# Nanobody substitutions against an Enterobacterales chaperone

The site on this Enterobacterales chaperone protein poses a problem of mixed chemistry. It is built mostly from strands, where acidic side chains lie among aliphatic and aromatic ones. A binder has to cover the nonpolar surface without stripping water from charges that it cannot pair.

Target sequence: MISREENINFNSVLCLYEALGLDPLHEPAVLINDDLEIYFDEAFEGLEMSCPLIVLPDNSERLQTILSINYASPVTLAVDAERSVLLALYRLPAQSSEEEMLAGLSLFVESVEQLLQEPALRPA

Starting nanobody (VHH): QLQLVESGGGLVQAGGSMRLSCAASGTHRPFIMGWHRQAPGKQRELVAKILRGSTIYDDSVKGRFTISRDNTKNTVYLQMNSLKVEDTAVYYCAAEVNRQSGEPYWGQGTQVTVSS

Here is the predicted structure of the unmutated complex.
Amino acid sequence: MISREENINFNSVLCLYEALGLDPLHEPAVLINDDLEIYFDEAFEGLEMSCPLIVLPDNSERLQTILSINYASPVTLAVDAERSVLLALYRLPAQSSEEEMLAGLSLFVESVEQLLQEPALRPA
Amino acid sequence: QLQLVESGGGLVQAGGSMRLSCAASGTHRPFIMGWHRQAPGKQRELVAKILRGSTIYDDSVKGRFTISRDNTKNTVYLQMNSLKVEDTAVYYCAAEVNRQSGEPYWGQGTQVTVSS
């Protein structure tokens, strides 16, 4: 049994992968519906979930629409450092429990699936 | 780390077709893959890139080139139709991973020569 309080080597990403029955050595991202690639990163600020959605559009009106959608979205729409990709982000505190991480992932996936129904976020 | 291996280049007559392939291997899974090209004496320029079916093409190749990706093999393809002499260049596969900063990963390039 692993407790967050009793394991000084606790890693939120590894804990989440174990809870999902997945192997992080062979699965650098969790694949949902053979389509969505969900990445996990651990930092001082906690666990970050990210999902690349589309190549960054170059249409200003489309980008403004995306910003409006982002305002009301439970997850953050953002651009990567190289300005190549529009992606969804969701962040949890560093000491989130296994239950909180699984609930957060469920919310993230549901939110991303809803966002992808927006015309402004449609692939190609 | 990520390794990119291109294949499929060569000599083709104008009006012909050619398909390029690029396989990615390594410890990272690329989320964007694409193609750039560099003609003699010119800067390397974007040809096409793809993420999940979302695509961008350079205007000079729209309607003639099609990028596609097989995520199960981490392989990207560039189908080049109605080739022109102006398409002659070294074609480079490019890939970006989660939290990429700076230069993308590059393949070593494959020569495409279009003769009239």

Each binding verdict rests on a predicted interface, so structures and outcomes alike are computed, not measured. Numbering is sequential along each chain and follows no antibody scheme. Every mutant is made from, and compared with, the parent sequence, meaning the best design so far.

## Glutamate 96 to arginine

Binder Glu96, in CDR3, hydrogen-bonds to target Ser84 and sits near the like charge of target Asp80. The predicted verdict on arginine is a loss, and the parent sequence stays.

The mutant has no reliable pose. Reversing the charge looks attractive beside an aspartate, but the longer side chain may not fit there.

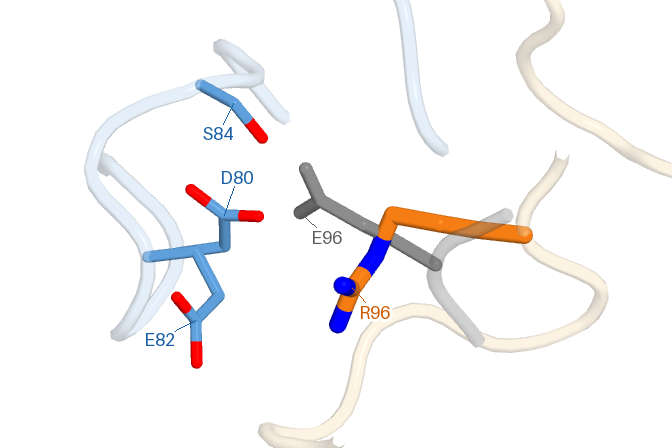
Glutamate 96 to arginine, with the old side chain gray, the new one orange, and target Asp80, Glu82 and Ser84 blue. Each close-up shows one of several predicted models, with close polar atoms joined by dashes; the discussion ignores those that don't recur across predictions.

## Isoleucine 56 to aspartate

Binder Ile56, in CDR2, rests against target Val55. The aspartate mutant is predicted to bind more tightly and becomes the parent sequence.

Asp56 only grazes Val55, and binder Ile32 loses contact with target Ser84. These contacts do not explain the gain, though a partly exposed position might suit a polar group.

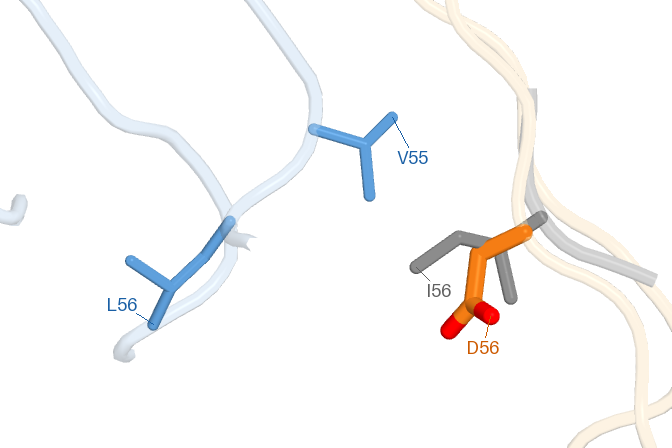
Isoleucine 56 to aspartate, beside target Val55 and Leu56.

## Arginine 52 to serine

Binder Arg52, in CDR2, forms a salt bridge with target Asp35, lies against Leu36 and hydrogen-bonds to the Leu53 backbone. With serine in place, the binder is expected to bind far worse, so arginine stays.

No dependable pose emerges. Serine is short and uncharged, and probably cannot reach the partners that arginine ties together.

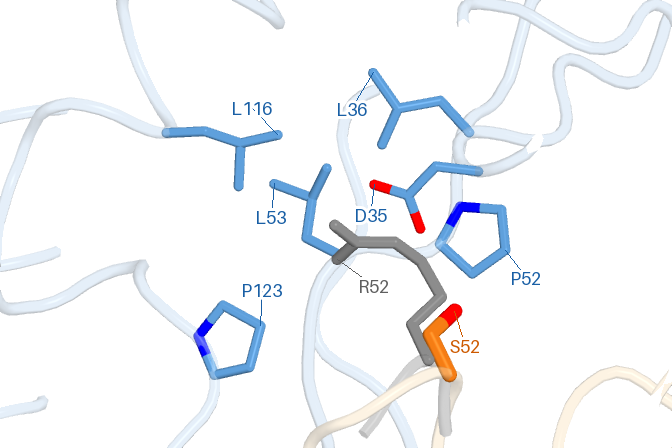
Arginine 52 to serine, overlaid on the parent pose with target Asp35, Leu36 and Leu53.

## Glutamine 100 to lysine

Binder Gln100, in CDR3, makes only glancing contact with target Glu82. The computed verdict on lysine is neutral, and the substitution is not carried forward.

Lys100 forms salt bridges with target Asp41 and Glu48. Contacts shift elsewhere too: binder His28 gains target Pro28, for example, while binder Asn98 loses target Tyr39. The new ion pairs may add little because binder Arg99 already engages both carboxylates.

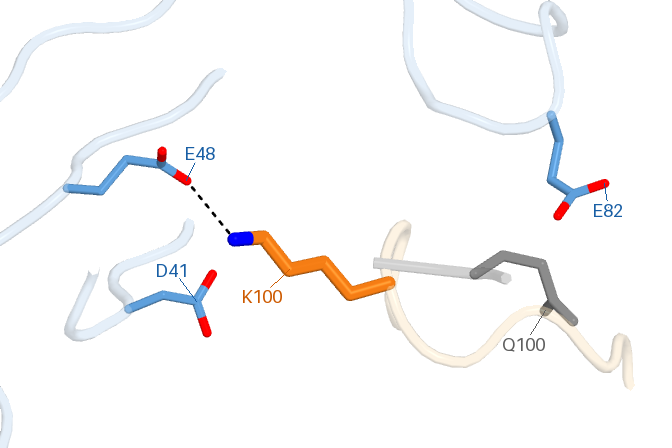
Glutamine 100 to lysine, with target Asp41, Glu48 and Glu82.

## Serine 54 to glycine

Binder Ser54, in CDR2, nestles against target Ile54 and Pro123 and hydrogen-bonds to the Val55 backbone. The glycine mutant is predicted to bind far less tightly than the parent sequence and is dropped.

Its placement on the target is uncertain. Glycine removes the small polar side chain and frees the backbone, either of which could unsettle the loop.

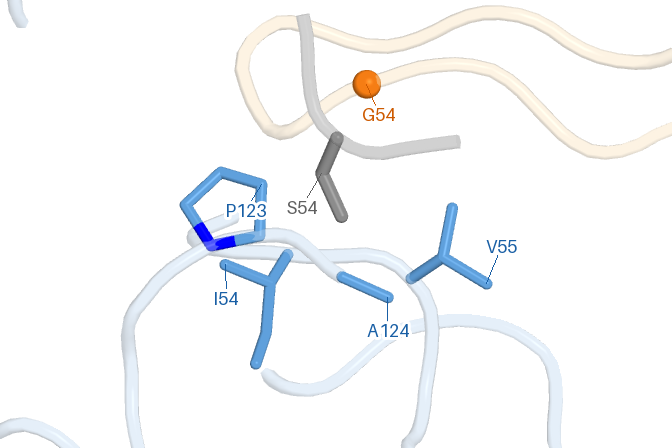
Serine 54 to glycine, with target Ile54, Val55, Pro123 and Ala124.

## Leucine 51 to histidine

Binder Leu51, in CDR2, sits on a nonpolar patch formed by target Pro52, Ile54 and Val85. With histidine there, modelled binding is far worse, and leucine is retained.

The complex cannot be modelled with confidence. A likely cause is that the imidazole ring brings polar nitrogens among side chains that offer no hydrogen bonds.

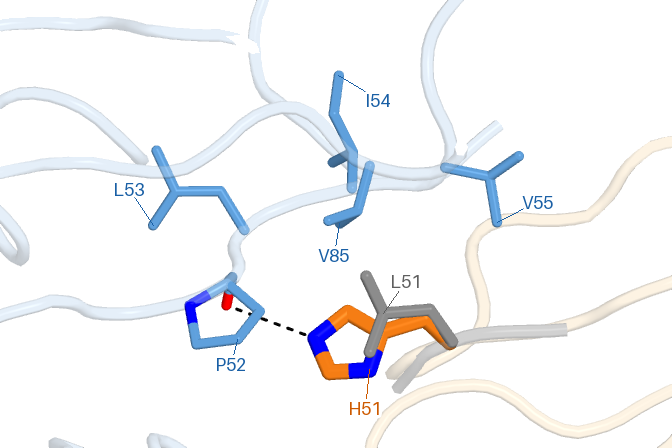
Leucine 51 to histidine, with target Pro52, Ile54 and Val85.

## Phenylalanine 31 to tyrosine

Binder Phe31, in CDR1, leans on target Pro52 and Val85. Tyrosine comes out as a predicted loss, leaving the parent sequence unchanged.

Tyr31 keeps both contacts, adds target Tyr39 and hydrogen-bonds to Asp80. However, binder Asn98 loses target Tyr39, and binder Gly102 loses its backbone hydrogen bond to target Glu82. Making room for the hydroxyl may cost CDR3 more than the new bond returns.

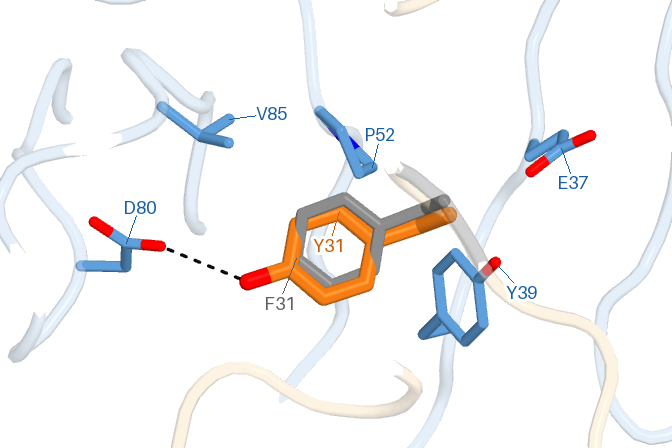
Phenylalanine 31 to tyrosine, with target Tyr39, Pro52, Asp80 and Val85.

## Isoleucine 32 to leucine

Binder Ile32, in CDR1, contacts target Val85. The leucine mutant is predicted to bind about as tightly as the parent sequence and is not adopted.

Leu32 just brushes target Val55 and Val85. Among other shifts, binder Val97 gains a backbone hydrogen bond to target Tyr39, while binder Phe31 loses target Val85. The position seems to tolerate another aliphatic side chain of equal size.

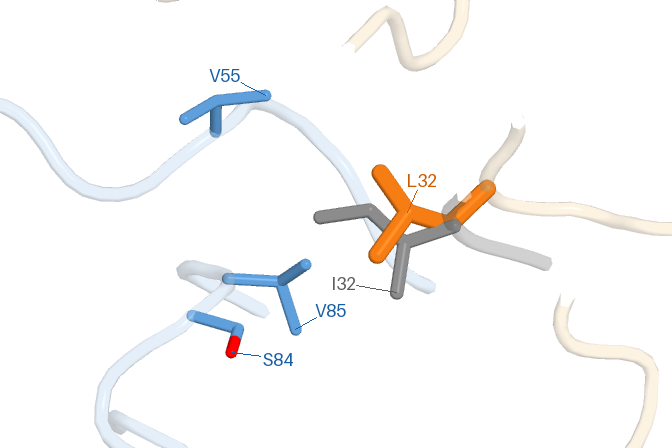
Isoleucine 32 to leucine, with target Val55, Ser84 and Val85.

## Arginine 52 to asparagine

Binder Arg52 still links CDR2 to target Asp35, Leu36 and the Leu53 backbone. With asparagine in its place, predicted binding is far worse, and the substitution is discarded.

As with serine, there is no trustworthy pose. Hydrogen-bonding ability alone appears insufficient, suggesting that the position needs arginine's length, its charge or both.

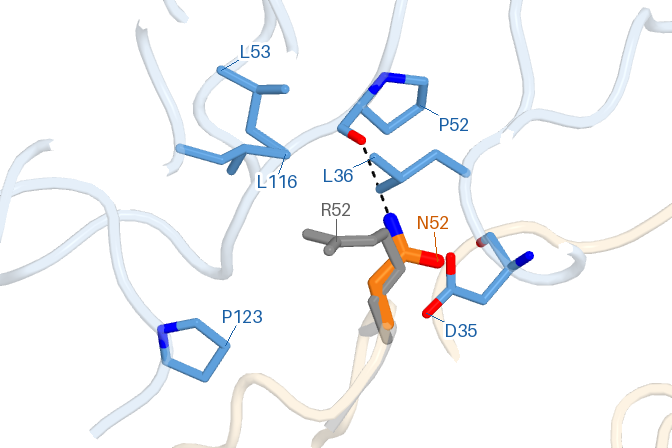
Arginine 52 to asparagine, overlaid on the parent pose with target Asp35, Leu36 and Leu53.

## Arginine 99 to proline

Binder Arg99, in CDR3, forms salt bridges with target Asp41 and Glu48. The computed verdict on proline is a large gain, and this mutant, which also carries Asp56, becomes the parent sequence.

Pro99 gives up those ion pairs and settles against target Tyr39 and Pro52. Elsewhere, binder Lys49 replaces Glu96 as the hydrogen-bond partner of target Ser84. Binder His28 and Asp56 gain packing contacts, while Ile32 and Asn98 lose theirs. Proline may help by covering nonpolar surface while restricting the loop to a suitable shape. Surface salt bridges often yield little, because water solvates the separate charges well.

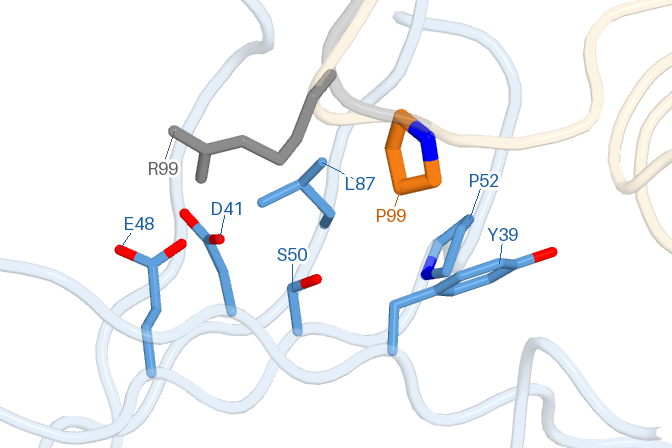
Arginine 99 to proline, with target Tyr39, Asp41, Glu48 and Pro52.

## Proline 30 to arginine

Binder Pro30, in CDR1, scarcely reaches target Glu37. The arginine mutant is predicted to bind far less tightly than the parent sequence, so proline stays.

Arg30 engages Glu37 no better. Binder Arg29 loses its salt bridge to that residue, and binder Lys49 loses its hydrogen bond to target Ser84. Pro30 probably acts indirectly, shaping the loop so that Arg29 meets its partner.

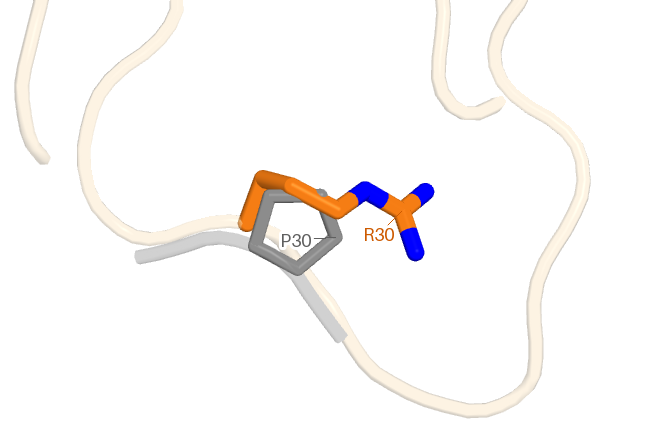
Proline 30 to arginine, with no target residue near enough to be drawn.

## Phenylalanine 31 to leucine

In the current parent sequence, binder Phe31 touches target Tyr39, Pro52 and Val85. With leucine in place, the binder is expected to bind far worse, and the mutant is set aside.

Leu31 retains only Pro52. Binder Ile32 regains target Val85, but binder Gln100 loses a hydrogen bond to target Ser50. Leucine seems too small to span the surface that the flat ring covers.

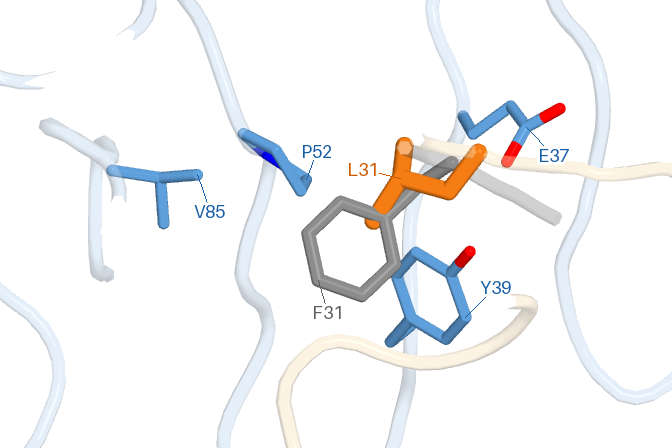
Phenylalanine 31 to leucine, with target Glu37, Tyr39, Pro52 and Val85.

## Isoleucine 32 to phenylalanine

Binder Ile32 now only skims target Val55, Ser84 and Val85. The predicted verdict on phenylalanine is a loss, and isoleucine remains.

Phe32 makes fuller contact with all three. However, binder Lys49 loses target Val55 and Ser84, and binder Leu51 loses target Val85. The ring apparently wins its contacts by crowding out CDR2.

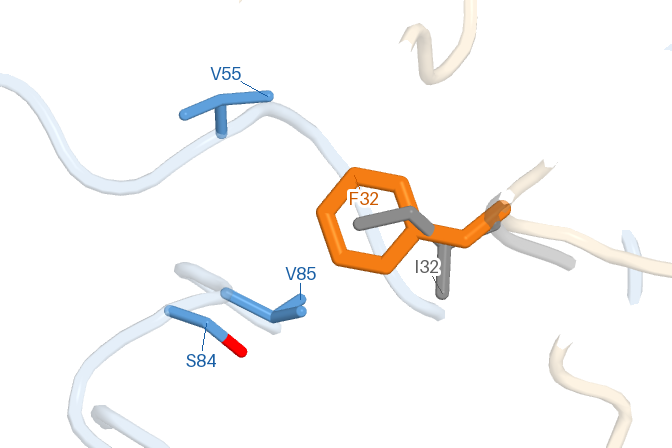
Isoleucine 32 to phenylalanine, with target Val55, Ser84 and Val85.

## Proline 99 to valine

Binder Pro99 lies against target Tyr39 and Pro52. The valine mutant is modelled as binding less tightly than the parent sequence and is not kept.

Val99 touches the same residues, although binder Arg29 loses its packing against target Glu37. Nonpolar contact thus seems to be only part of proline's contribution, and its constrained backbone may supply the rest.

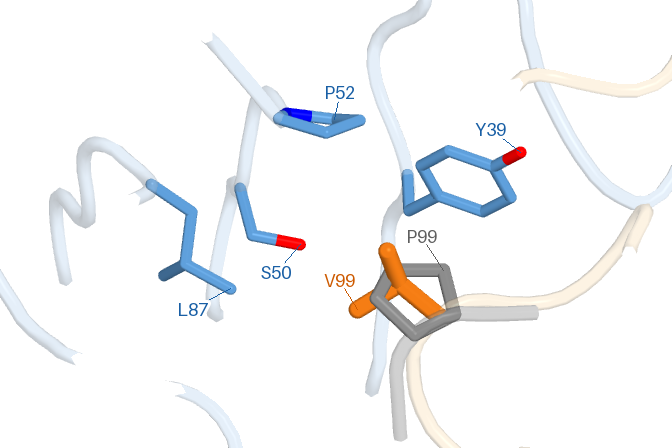
Proline 99 to valine, with target Tyr39, Ser50, Pro52 and Leu87.

## Phenylalanine 31 to tryptophan

Binder Phe31 spans target Tyr39, Pro52 and Val85. With tryptophan there, predicted binding is worse, so the parent sequence stands.

Trp31 keeps these partners, but binder Val97 loses its backbone hydrogen bond to target Tyr39. As with tyrosine, a larger aromatic side chain appears to disturb CDR3.

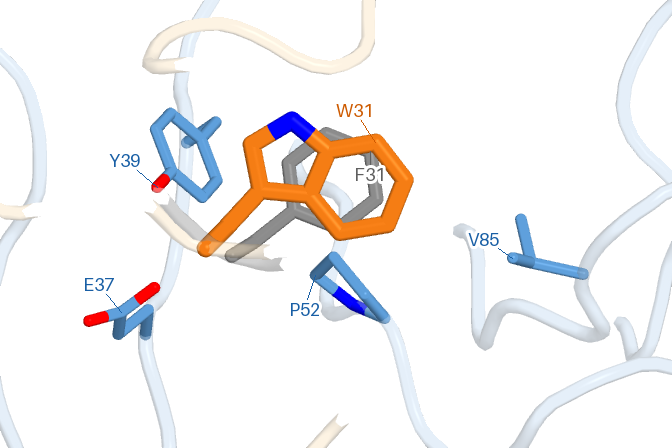
Phenylalanine 31 to tryptophan, with target Glu37, Tyr39, Pro52 and Val85.

## Glutamine 100 to tyrosine

Binder Gln100 now hydrogen-bonds to target Ser50. The computed verdict on tyrosine is a gain, and the substitution is carried forward.

Tyr100 lies across target Tyr39, Phe40, Asp41, Glu48 and Ser50, hydrogen-bonding to Glu48 and Ser50, while binder Pro99 loses target Pro52. Tyrosine probably suits this mixed patch because its ring covers the strand surface while its hydroxyl can satisfy polar groups. Lysine brought no gain here, although it was tried with Arg99 still present.

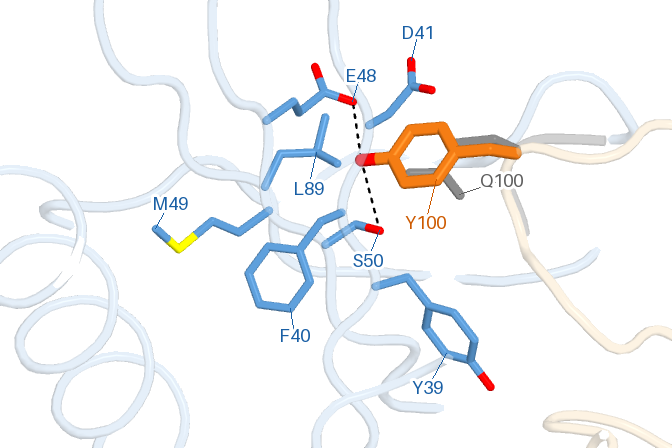
Glutamine 100 to tyrosine, with target Tyr39, Phe40, Asp41, Glu48 and Ser50.

## Asp56, Pro99 and Tyr100 together

The best design of the series combines isoleucine 56 to aspartate, arginine 99 to proline and glutamine 100 to tyrosine. It is predicted to bind far better than the starting nanobody, and its interface is modelled with confidence.

Final sequence: QLQLVESGGGLVQAGGSMRLSCAASGTHRPFIMGWHRQAPGKQRELVAKILRGSTDYDDSVKGRFTISRDNTKNTVYLQMNSLKVEDTAVYYCAAEVNPYSGEPYWGQGTQVTVSS

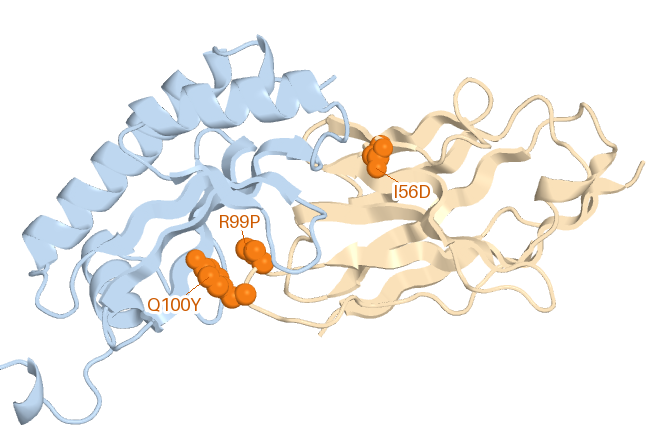
The whole final complex, with the target pale blue, the binder pale orange and the side chains that differ from the start as orange spheres.

## What this target wants from a binder

The predictions favor a CDR2 fitted closely to the target strand from Pro52 to Val55. On the binder, that means nonpolar Leu51, long and cationic Arg52 reaching target Asp35, and small, polar Ser54 bonding to the target backbone. Aspartate is preferred to isoleucine at binder position 56, for unclear reasons.

In CDR1, they favor Pro30, which probably positions Arg29 for target Glu37, along with phenylalanine at 31 and a medium aliphatic side chain at 32. In CDR3, they favor glutamate over arginine at 96, rigid Pro99 against target Tyr39, and Tyr100 combining broad contact with hydrogen bonds.

They argue against shortening binder residues 52 or 54, placing a polar ring at 51, changing the size of 31 or adding bulk at 32. Extra positive charge brings no predicted benefit at 30, 96 or 100, despite the acidic target. A new contact is best judged together with the neighboring contacts it displaces.